Side-chain swaps in a nanobody designed against a DUF1273 family protein

The target is a DUF1273 family protein from Clostridia bacterium, with the sequence: MIITFFGHSDFVSTPEVKGRLSEIIEESAKAGELTLYFGGYGNFDEFAFSVANSLKHKTRARHIFVTPYITESYEKNHLSYIKESYDGILYPPLEGVPYRFAISARNKWLVENSDLIVFFVRRRFGGAYTAYLHAKKKGKQIINLCNFSKTE

The starting nanobody, numbered sequentially along the chain, is: QVQLQESGGGLVQAGGSLRLSCAAAGRGFSTYSMGWFRQAPGKEREFVGTMGGQGLTAYYADSVKGRFIISRDNAKNTVYLQMNSLKPEDTAVYYCAASRDGFFHPDGYDYWGQGTQVTVSS

A model of the two together, with the target as the first chain:
């Protein structure tokens, strides 16, 4: 089973959200081999990795970092410690995608290539919301850890 | 955009401890990953460690693991580097850096402080 995570970049965790995410990851691990995709983008991704890492001894999940970037600068600044902290790195087949669209193309690939997408999306705008809409369009299995704001 | 200023450098004997601070001015501090780098005379700048925007994740270079601890206080817009069991090899100018939108920015760290000197004597 493959799970990926999307949330707003200004996400702030609560004990309730932590408990729900922990339960999703633990229950998913009971069903068989678990792979978790992380993009390293924003506060929800940091939170999701922190929770998943704290459970790794129980779940034995594979933690895969998924990045659209393969440049000398990116490797020098990020990949050295990423290789140590994750079980693997995946570069999606985004050849030919202009650089300015690399993140959105990676997000689309993650949605299409995951079994379950866990969201923290309250606002009807931004990259996490765009991923949410794409997941719905593709008929993917979705869990949103919050409700949409009424005024938005 | 953010402006960064390091402080807390100085002279310390081997085996000693020192705590560096990096104060940030500007908006959105809690969304930036904060990194520490160092540069010894005649050497290239090297990675020391980094911490995510919420302080939930931290990563360290092998040369400092178990001796250095990054922390941050988002209410004070400040990141810290606690340096323990210092060695002469840790002598360098230490730089604070900020990366937009978490760890993930393709060009690495966008904003840099001016640095603070740390000297570890035998």
């Amino acid at each position: 089973m493959i799970i990926t995570f999307f949330g707003h970049s200004d996400f702030v965790s609560t004990p309730e959200v932590k408990g729900r995410l922990s339960e999703i990851i633990e229950e998913s691990a009971k069903a068989g081999e678990l792979t978790l995709y992380f993009g390293g983008y924003g506060n929800f991704d940091e939170f999701a990795f922190s929770v998943a890492n704290s459970l790794k001894h129980k779940t034995r999940a594979r933690h895969i970092f998924v990045t659209p970037y393969i440049t000398e600068s990116y490797e020098k600044n990020h990949l050295s410690y990423i290789k140590e902290s994750y079980d693997g790195i995946l570069y999606p087949p985004l050849e030919g995608v202009p650089y300015r669209f690399a993140i959105s193309a990676r997000n689309k690939w993650l949605v299409e290539n995951s079994d379950l997408i866990v969201f923290f999306v309250r606002r009807r705008f931004g990259g996490a919301y765009t991923a949410y809409l794409h997941a719905k369009k593709k008929g993917k299995q979705i869990i949103n850890l919050c409700n949409f704001s009424k005024t938005e | 955009q953010v402006q960064l200023q390091e402080s807390g450098g100085g002279l310390v004997q081997a085996g000693g401890s020192l705590r560096l601070s990096c104060a940030a001015a500007g908006r959105g501090f809690s969304t930036y990953s904060m990194g520490w780098f160092r540069q010894a005379p005649g050497k290239e700048r090297e990675f020391v460690g980094t911490m995510g925007g919420q302080g939930l994740t931290a990563y360290y270079a092998d040369s400092v693991k178990g001796r250095f601890i990054i922390s941050r206080d988002n209410a004070k817009n400040t990141v810290y580097l606690q340096m323990n069991s210092l060695k002469p090899e840790d002598t360098a100018v230490y730089y604070c850096a900020a990366s937009r939108d978490g760890f993930f920015h393709p060009d690495g760290y966008d904003y840099w402080g001016q640095g603070t000197q740390v000297t570890v004597s035998s």

All structures and binding changes described here are computational predictions, not experimental observations.

The first candidate makes the binder swaps T57→L in CDR2 and H105→P in CDR3, and ranks far higher than the start. Leucine gives up threonine's side-chain hydrogen bond to target E46, keeps the backbone one, and extends its packing to F49 and S50 on the same helix. Proline rests against target H78 and may stiffen CDR3, while neighbouring binder F104 gains contact with target H78 and Y86. Either swap could account for the gain. Both are kept in the parent, the best design so far, on which further swaps are made.

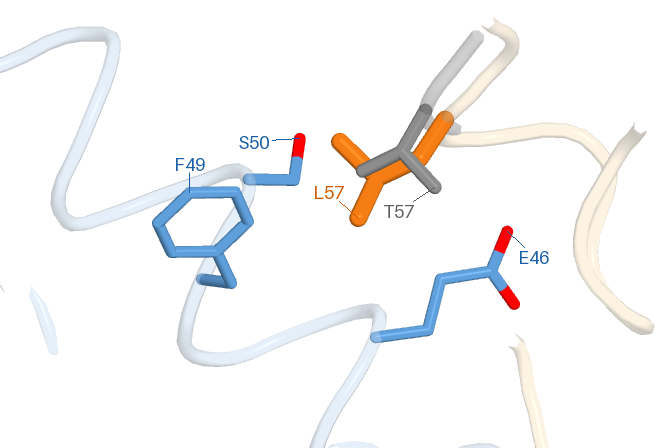
T57→L beside target E46, F49 and S50, with the old side chain gray, the new one orange and target residues blue. Only one of the repeated predictions is pictured each time, with dashes for its possible hydrogen bonds; the text counts only contacts that most of the models share.

With F104→S and Y109→G in CDR3, predicted binding is weaker. The parent's F104 sits among target F65, Y74, H78, Y81, I82 and Y86, a largely aromatic pocket that serine is probably too small and polar to fill. The pose shifts, S104 lies against target Y69, and G109 loses the tyrosine's contact with target H78.

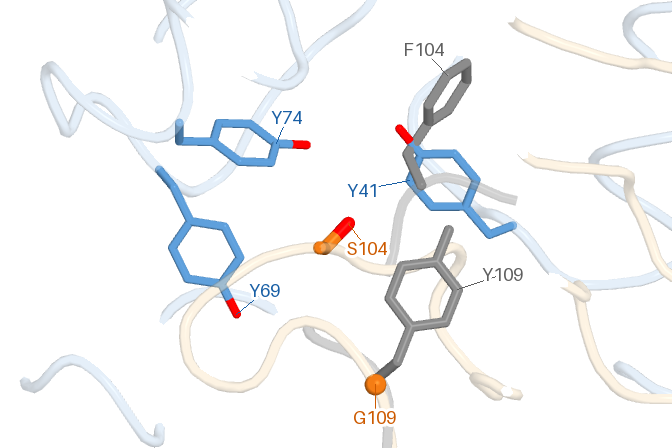
F104→S and Y109→G near target Y41, Y69 and Y74, with the old binder laid onto the new pose.

The CDR3 pair G102→R and P105→I is predicted to be very damaging. Where glycine only grazed the target, arginine hydrogen-bonds to S9 and packs against Y41. Isoleucine contacts target H78 and Y81 but lacks proline's backbone bond to S73. Binder F104 meanwhile loses target F65, Y74 and H78, suggesting that the new contacts come at the expense of the pocket.

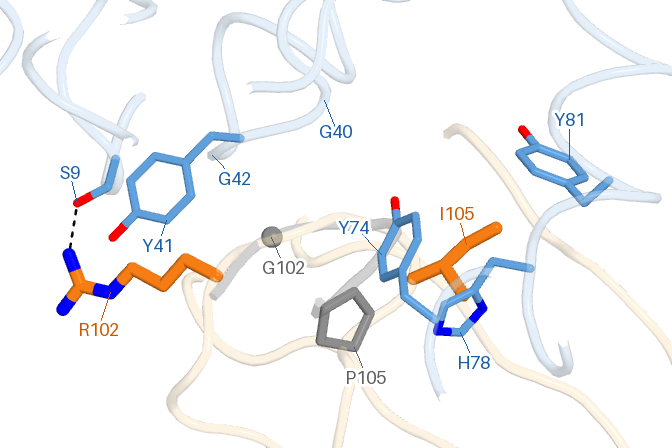
G102→R and P105→I with target S9, G40, Y41, G42, Y74, H78 and Y81.

Combining G55→K and Y59→V in CDR2 with F104→L makes the modelled interaction much weaker. Lysine loses the glycine's backbone hydrogen bond to target E46, and its opposite charge yields no salt bridge. Valine keeps target Y81 but not H78. Leucine still reaches target H78, Y81 and I82 but misses F65, Y74 and Y86, so hydrophobicity alone may not satisfy the pocket.

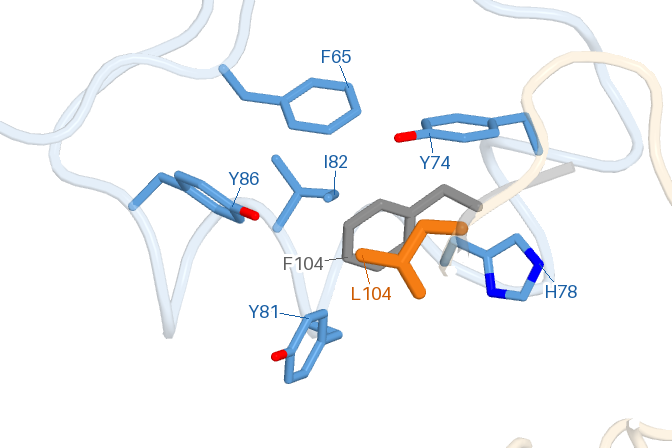
F104→L among target F65, Y74, H78, Y81, I82 and Y86.

A candidate carrying G52→K, Y59→T and D107→I ranks far lower than the parent. Lysine presses against target E46 where glycine hardly touched it, and adjacent binder G53 loses its backbone bond to that glutamate, possibly through crowding. Threonine retains only target Y81. In CDR3, isoleucine contacts target Y74 but cannot replace aspartate's hydrogen bond to Y99.

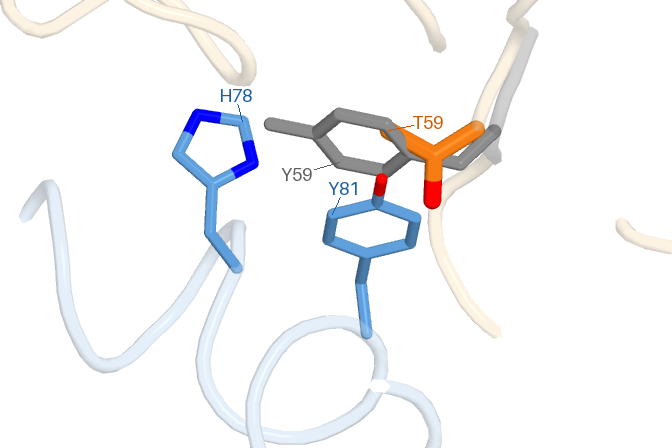
Y59→T near target H78 and Y81, with the old binder laid onto the new pose.

Predicted binding is much weaker with S30→H in CDR1 together with Q54→Y and Y59→E. In the parent, S30 and Q54 both hydrogen-bond to target N43, and Y59 lies against target H78 and Y81. Two bulky rings near N43 could be hard to accommodate, but the candidate has no reliable pose in which to check this.

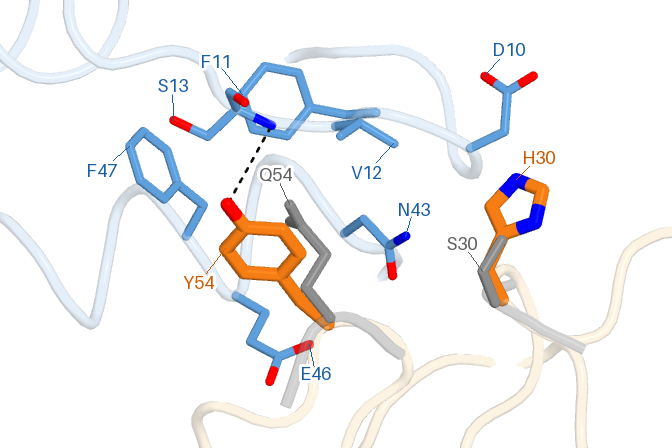
Q54→Y and S30→H with target D10, F11, V12, S13, N43, E46 and F47.

Q54→K with P105→V also ranks far lower. The swaps replace a glutamine that bonds to the backbone of target S13 and N43, and the proline beside target H78. Both binding loops change at once and no dependable placement emerges, so the cause is unresolved.

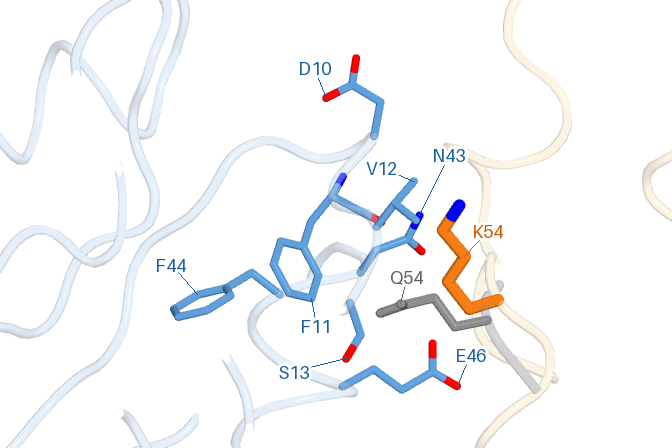
Q54→K with target D10, F11, V12, S13, N43, F44 and E46.

For G55→Y and F104→H, the modelled interaction gets much weaker, and the binding geometry is uncertain. Tyrosine adds bulk where the parent's backbone bonds to target E46. Histidine keeps a ring at binder position 104, but a smaller, more polar one that may suit the pocket poorly.

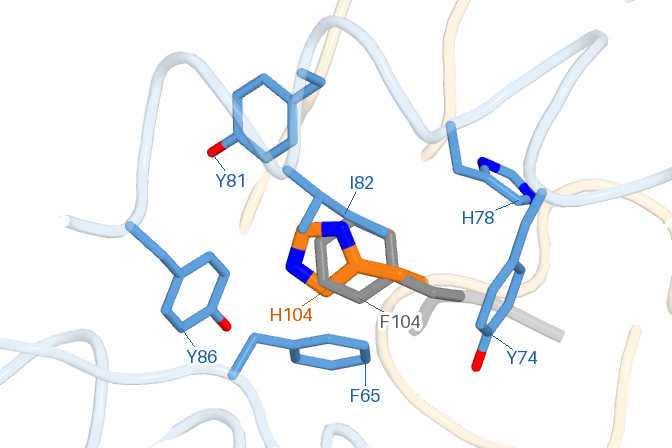
F104→H among target F65, Y74, H78, Y81, I82 and Y86, with the variant laid onto the parent's pose.

Swapping G53→D and D101→K is predicted to be severely damaging, with no trustworthy pose. The parent's G53 bonds through its backbone to target E46, so aspartate would bring both bulk and a like charge close to that glutamate. Binder D101 only brushes target Y41, which says little about the effect of reversing its charge.

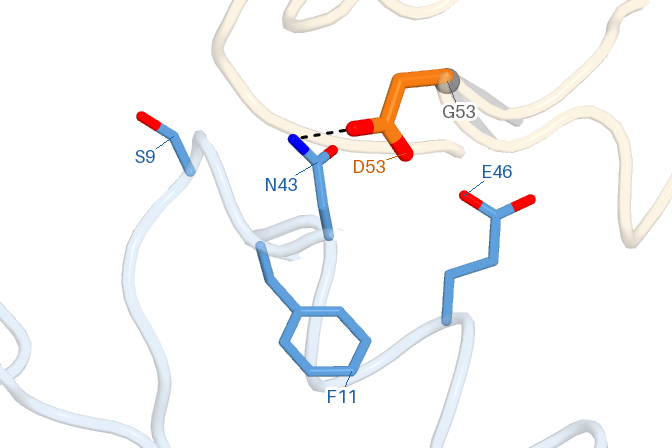
G53→D near target S9, F11, N43 and E46.

The CDR2 swaps Q54→G and L57→R give much weaker predicted binding. Glycine removes the side chain that lay against target F11 and N43, while arginine puts a charge where leucine covered target E46, F49 and S50. The complex is not modelled with confidence, and neither swap can be singled out.

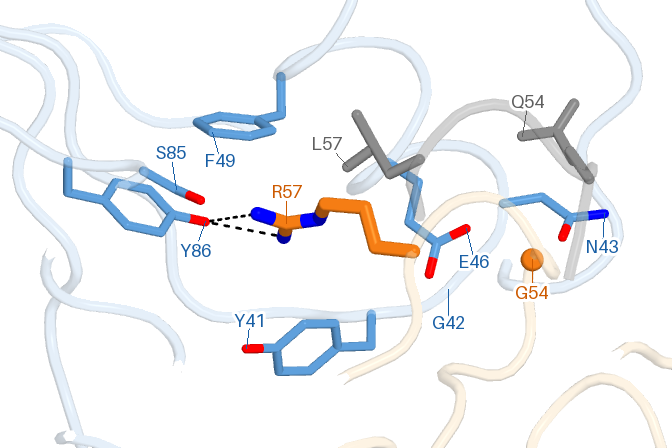
Q54→G and L57→R with target Y41, G42, N43, E46, F49, S85 and Y86.

Three consecutive CDR3 swaps, P106→L, D107→N and G108→W, rank lower than the parent. Proline packed against target Y41, Y69 and Y74, whereas leucine only skims Y74. Asparagine trades the hydrogen bond to target Y99 for bonds to Y69 and S73, and tryptophan finds no stable partner. Losing proline's fit against the tyrosines is a plausible cost.

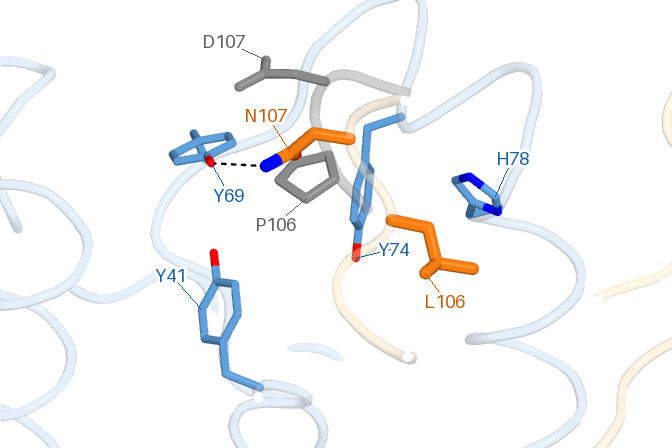
P106→L and D107→N near target Y41, Y69, Y74 and H78, with the old binder laid onto the new pose.

The modelled interaction is far weaker with G53→Y, P105→A and G108→N. In the parent these positions meet target E46, H78 and, lightly, S73. A large ring at 53 may obstruct the backbone's approach to E46, and alanine may loosen CDR3, although no convincing pose is available to support either idea.

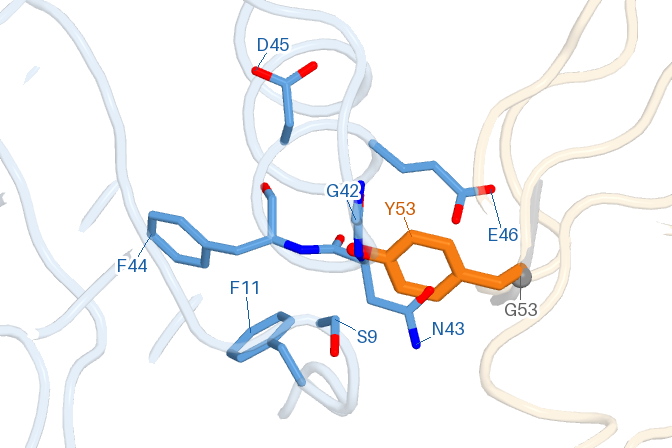
G53→Y near target S9, F11, G42, N43, F44, D45 and E46, with the variant laid onto the parent's pose.

Replacing three glycines through G55→R, G102→E and G108→L is predicted to be highly damaging. The parent's G55 bonds to target E46, G102 passes the target's G40–G42 stretch, and G108 grazes target S73. The candidate's placement is unreliable, but these glycines may provide clearance or backbone shapes that larger residues cannot.

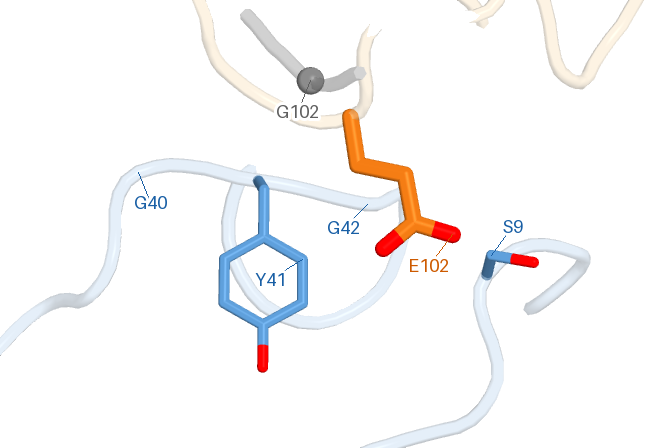
G102→E beside target S9, G40, Y41 and G42.

The conservative swaps L56→I and F104→Y rank far lower. Isoleucine, which branches closer to the backbone, keeps target E46 but loses F47 and S50. Tyrosine retains target F65 and I82 and gains G40, but no longer packs against Y74, H78, Y81 or Y86. Both sites appear sensitive to exact side-chain shape.

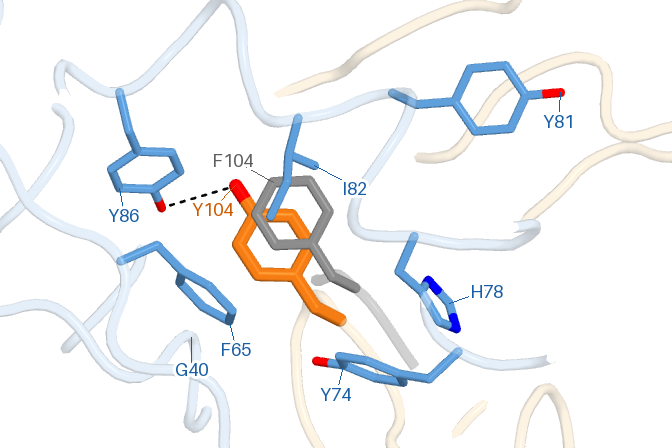
F104→Y with target G40, F65, Y74, H78, Y81, I82 and Y86.

With G53→L, L56→T and Y59→R, all in CDR2, predicted binding is much weaker and the pose is undetermined. Leucine may crowd target E46, threonine offers less nonpolar surface to target F47 and S50, and arginine places a charge where tyrosine met target H78 and Y81.

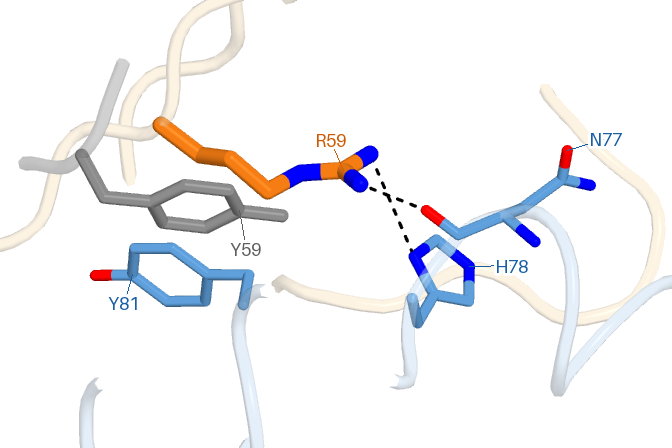
Y59→R near target N77, H78 and Y81.

F104→M together with P105→G greatly weakens the modelled interaction. Methionine reaches target G40, F65 and I82 but loses packing against the rings of Y74, H78, Y81 and Y86. Glycine keeps only faint contact with target Y74 and H78. A flexible pair probably fills this region less well than phenylalanine and proline.

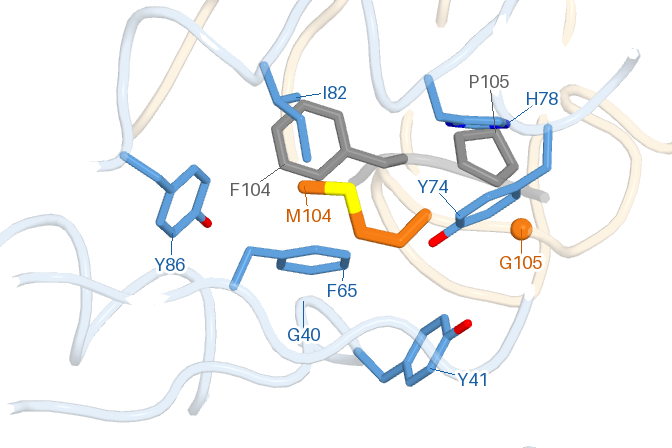
F104→M and P105→G with target G40, Y41, F65, Y74, H78, I82 and Y86.

The combination of Q54→G, Y59→L and Y109→F is predicted to be advantageous. G54 gives up target F11 and S13 but bonds through its backbone to N43 and E46. L59 only brushes target Y81, E84 and S85, and F109 loses contact with target H78. Elsewhere, binder F47 moves from target N77 to Y81, and P105 gains a backbone bond to target H78. These contacts do not clearly explain the gain. Since Q54→G also appeared in a much lower-ranked candidate, that earlier loss may stem from its partner, L57→R. All three swaps are kept.

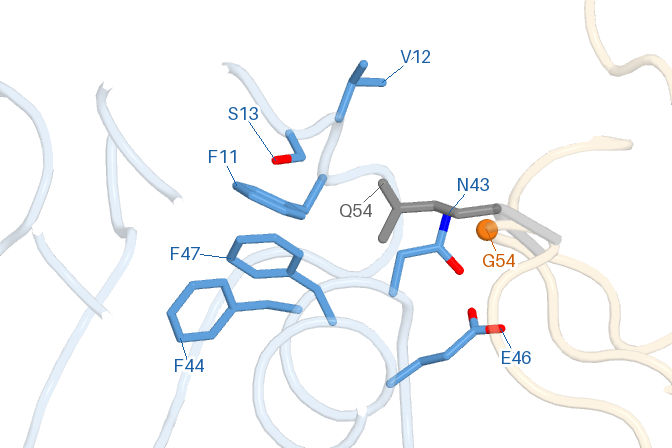
Q54→G with target F11, V12, S13, N43, F44, E46 and F47.

This candidate is the best overall. It carries Q54→G, T57→L, Y59→L, H105→P and Y109→F, ranks far higher than the start, and has a confidently predicted interface.

Its sequence is: QVQLQESGGGLVQAGGSLRLSCAAAGRGFSTYSMGWFRQAPGKEREFVGTMGGGGLLALYADSVKGRFIISRDNAKNTVYLQMNSLKPEDTAVYYCAASRDGFFPPDGFDYWGQGTQVTVSS

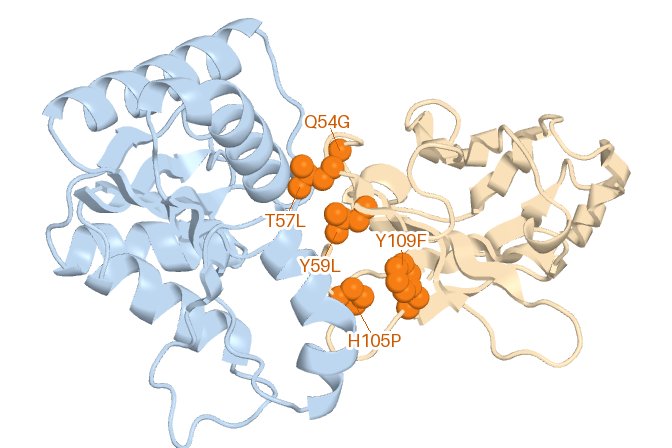
The final complex, with the target pale blue, the binder pale orange and side chains that differ from the start as orange spheres.

The predictions favor a binder that engages two neighbouring patches, although no swap was tested alone. At the target helix bearing N43 and E46, they favor a compact CDR2: glycines at 53 to 55 let the backbone supply hydrogen bonds, while L56 covers target F47 and S50 and L57 covers target F49. Every candidate with a larger residue at binder 52, 53 or 55 ranks far lower, even when it offers E46 a positive charge.

At the target's aromatic pocket, the predictions favor phenylalanine at binder 104, as all candidates with serine, leucine, histidine, tyrosine or methionine there rank lower. They also favor prolines at 105 and 106, against target H78 and target Y69 and Y74, and aspartate at 107 to bond with target Y99. Binder framework residues F47 and K65 add packing against target Y81 and a salt bridge to target E84. The tyrosine contacts of binder 59 and 109 appear dispensable, with leucine and phenylalanine accommodated there. The changes to avoid are added bulk at the glycines near target E46, altered shapes at binder 56 and 104, and new polar contacts that displace F104 from its pocket.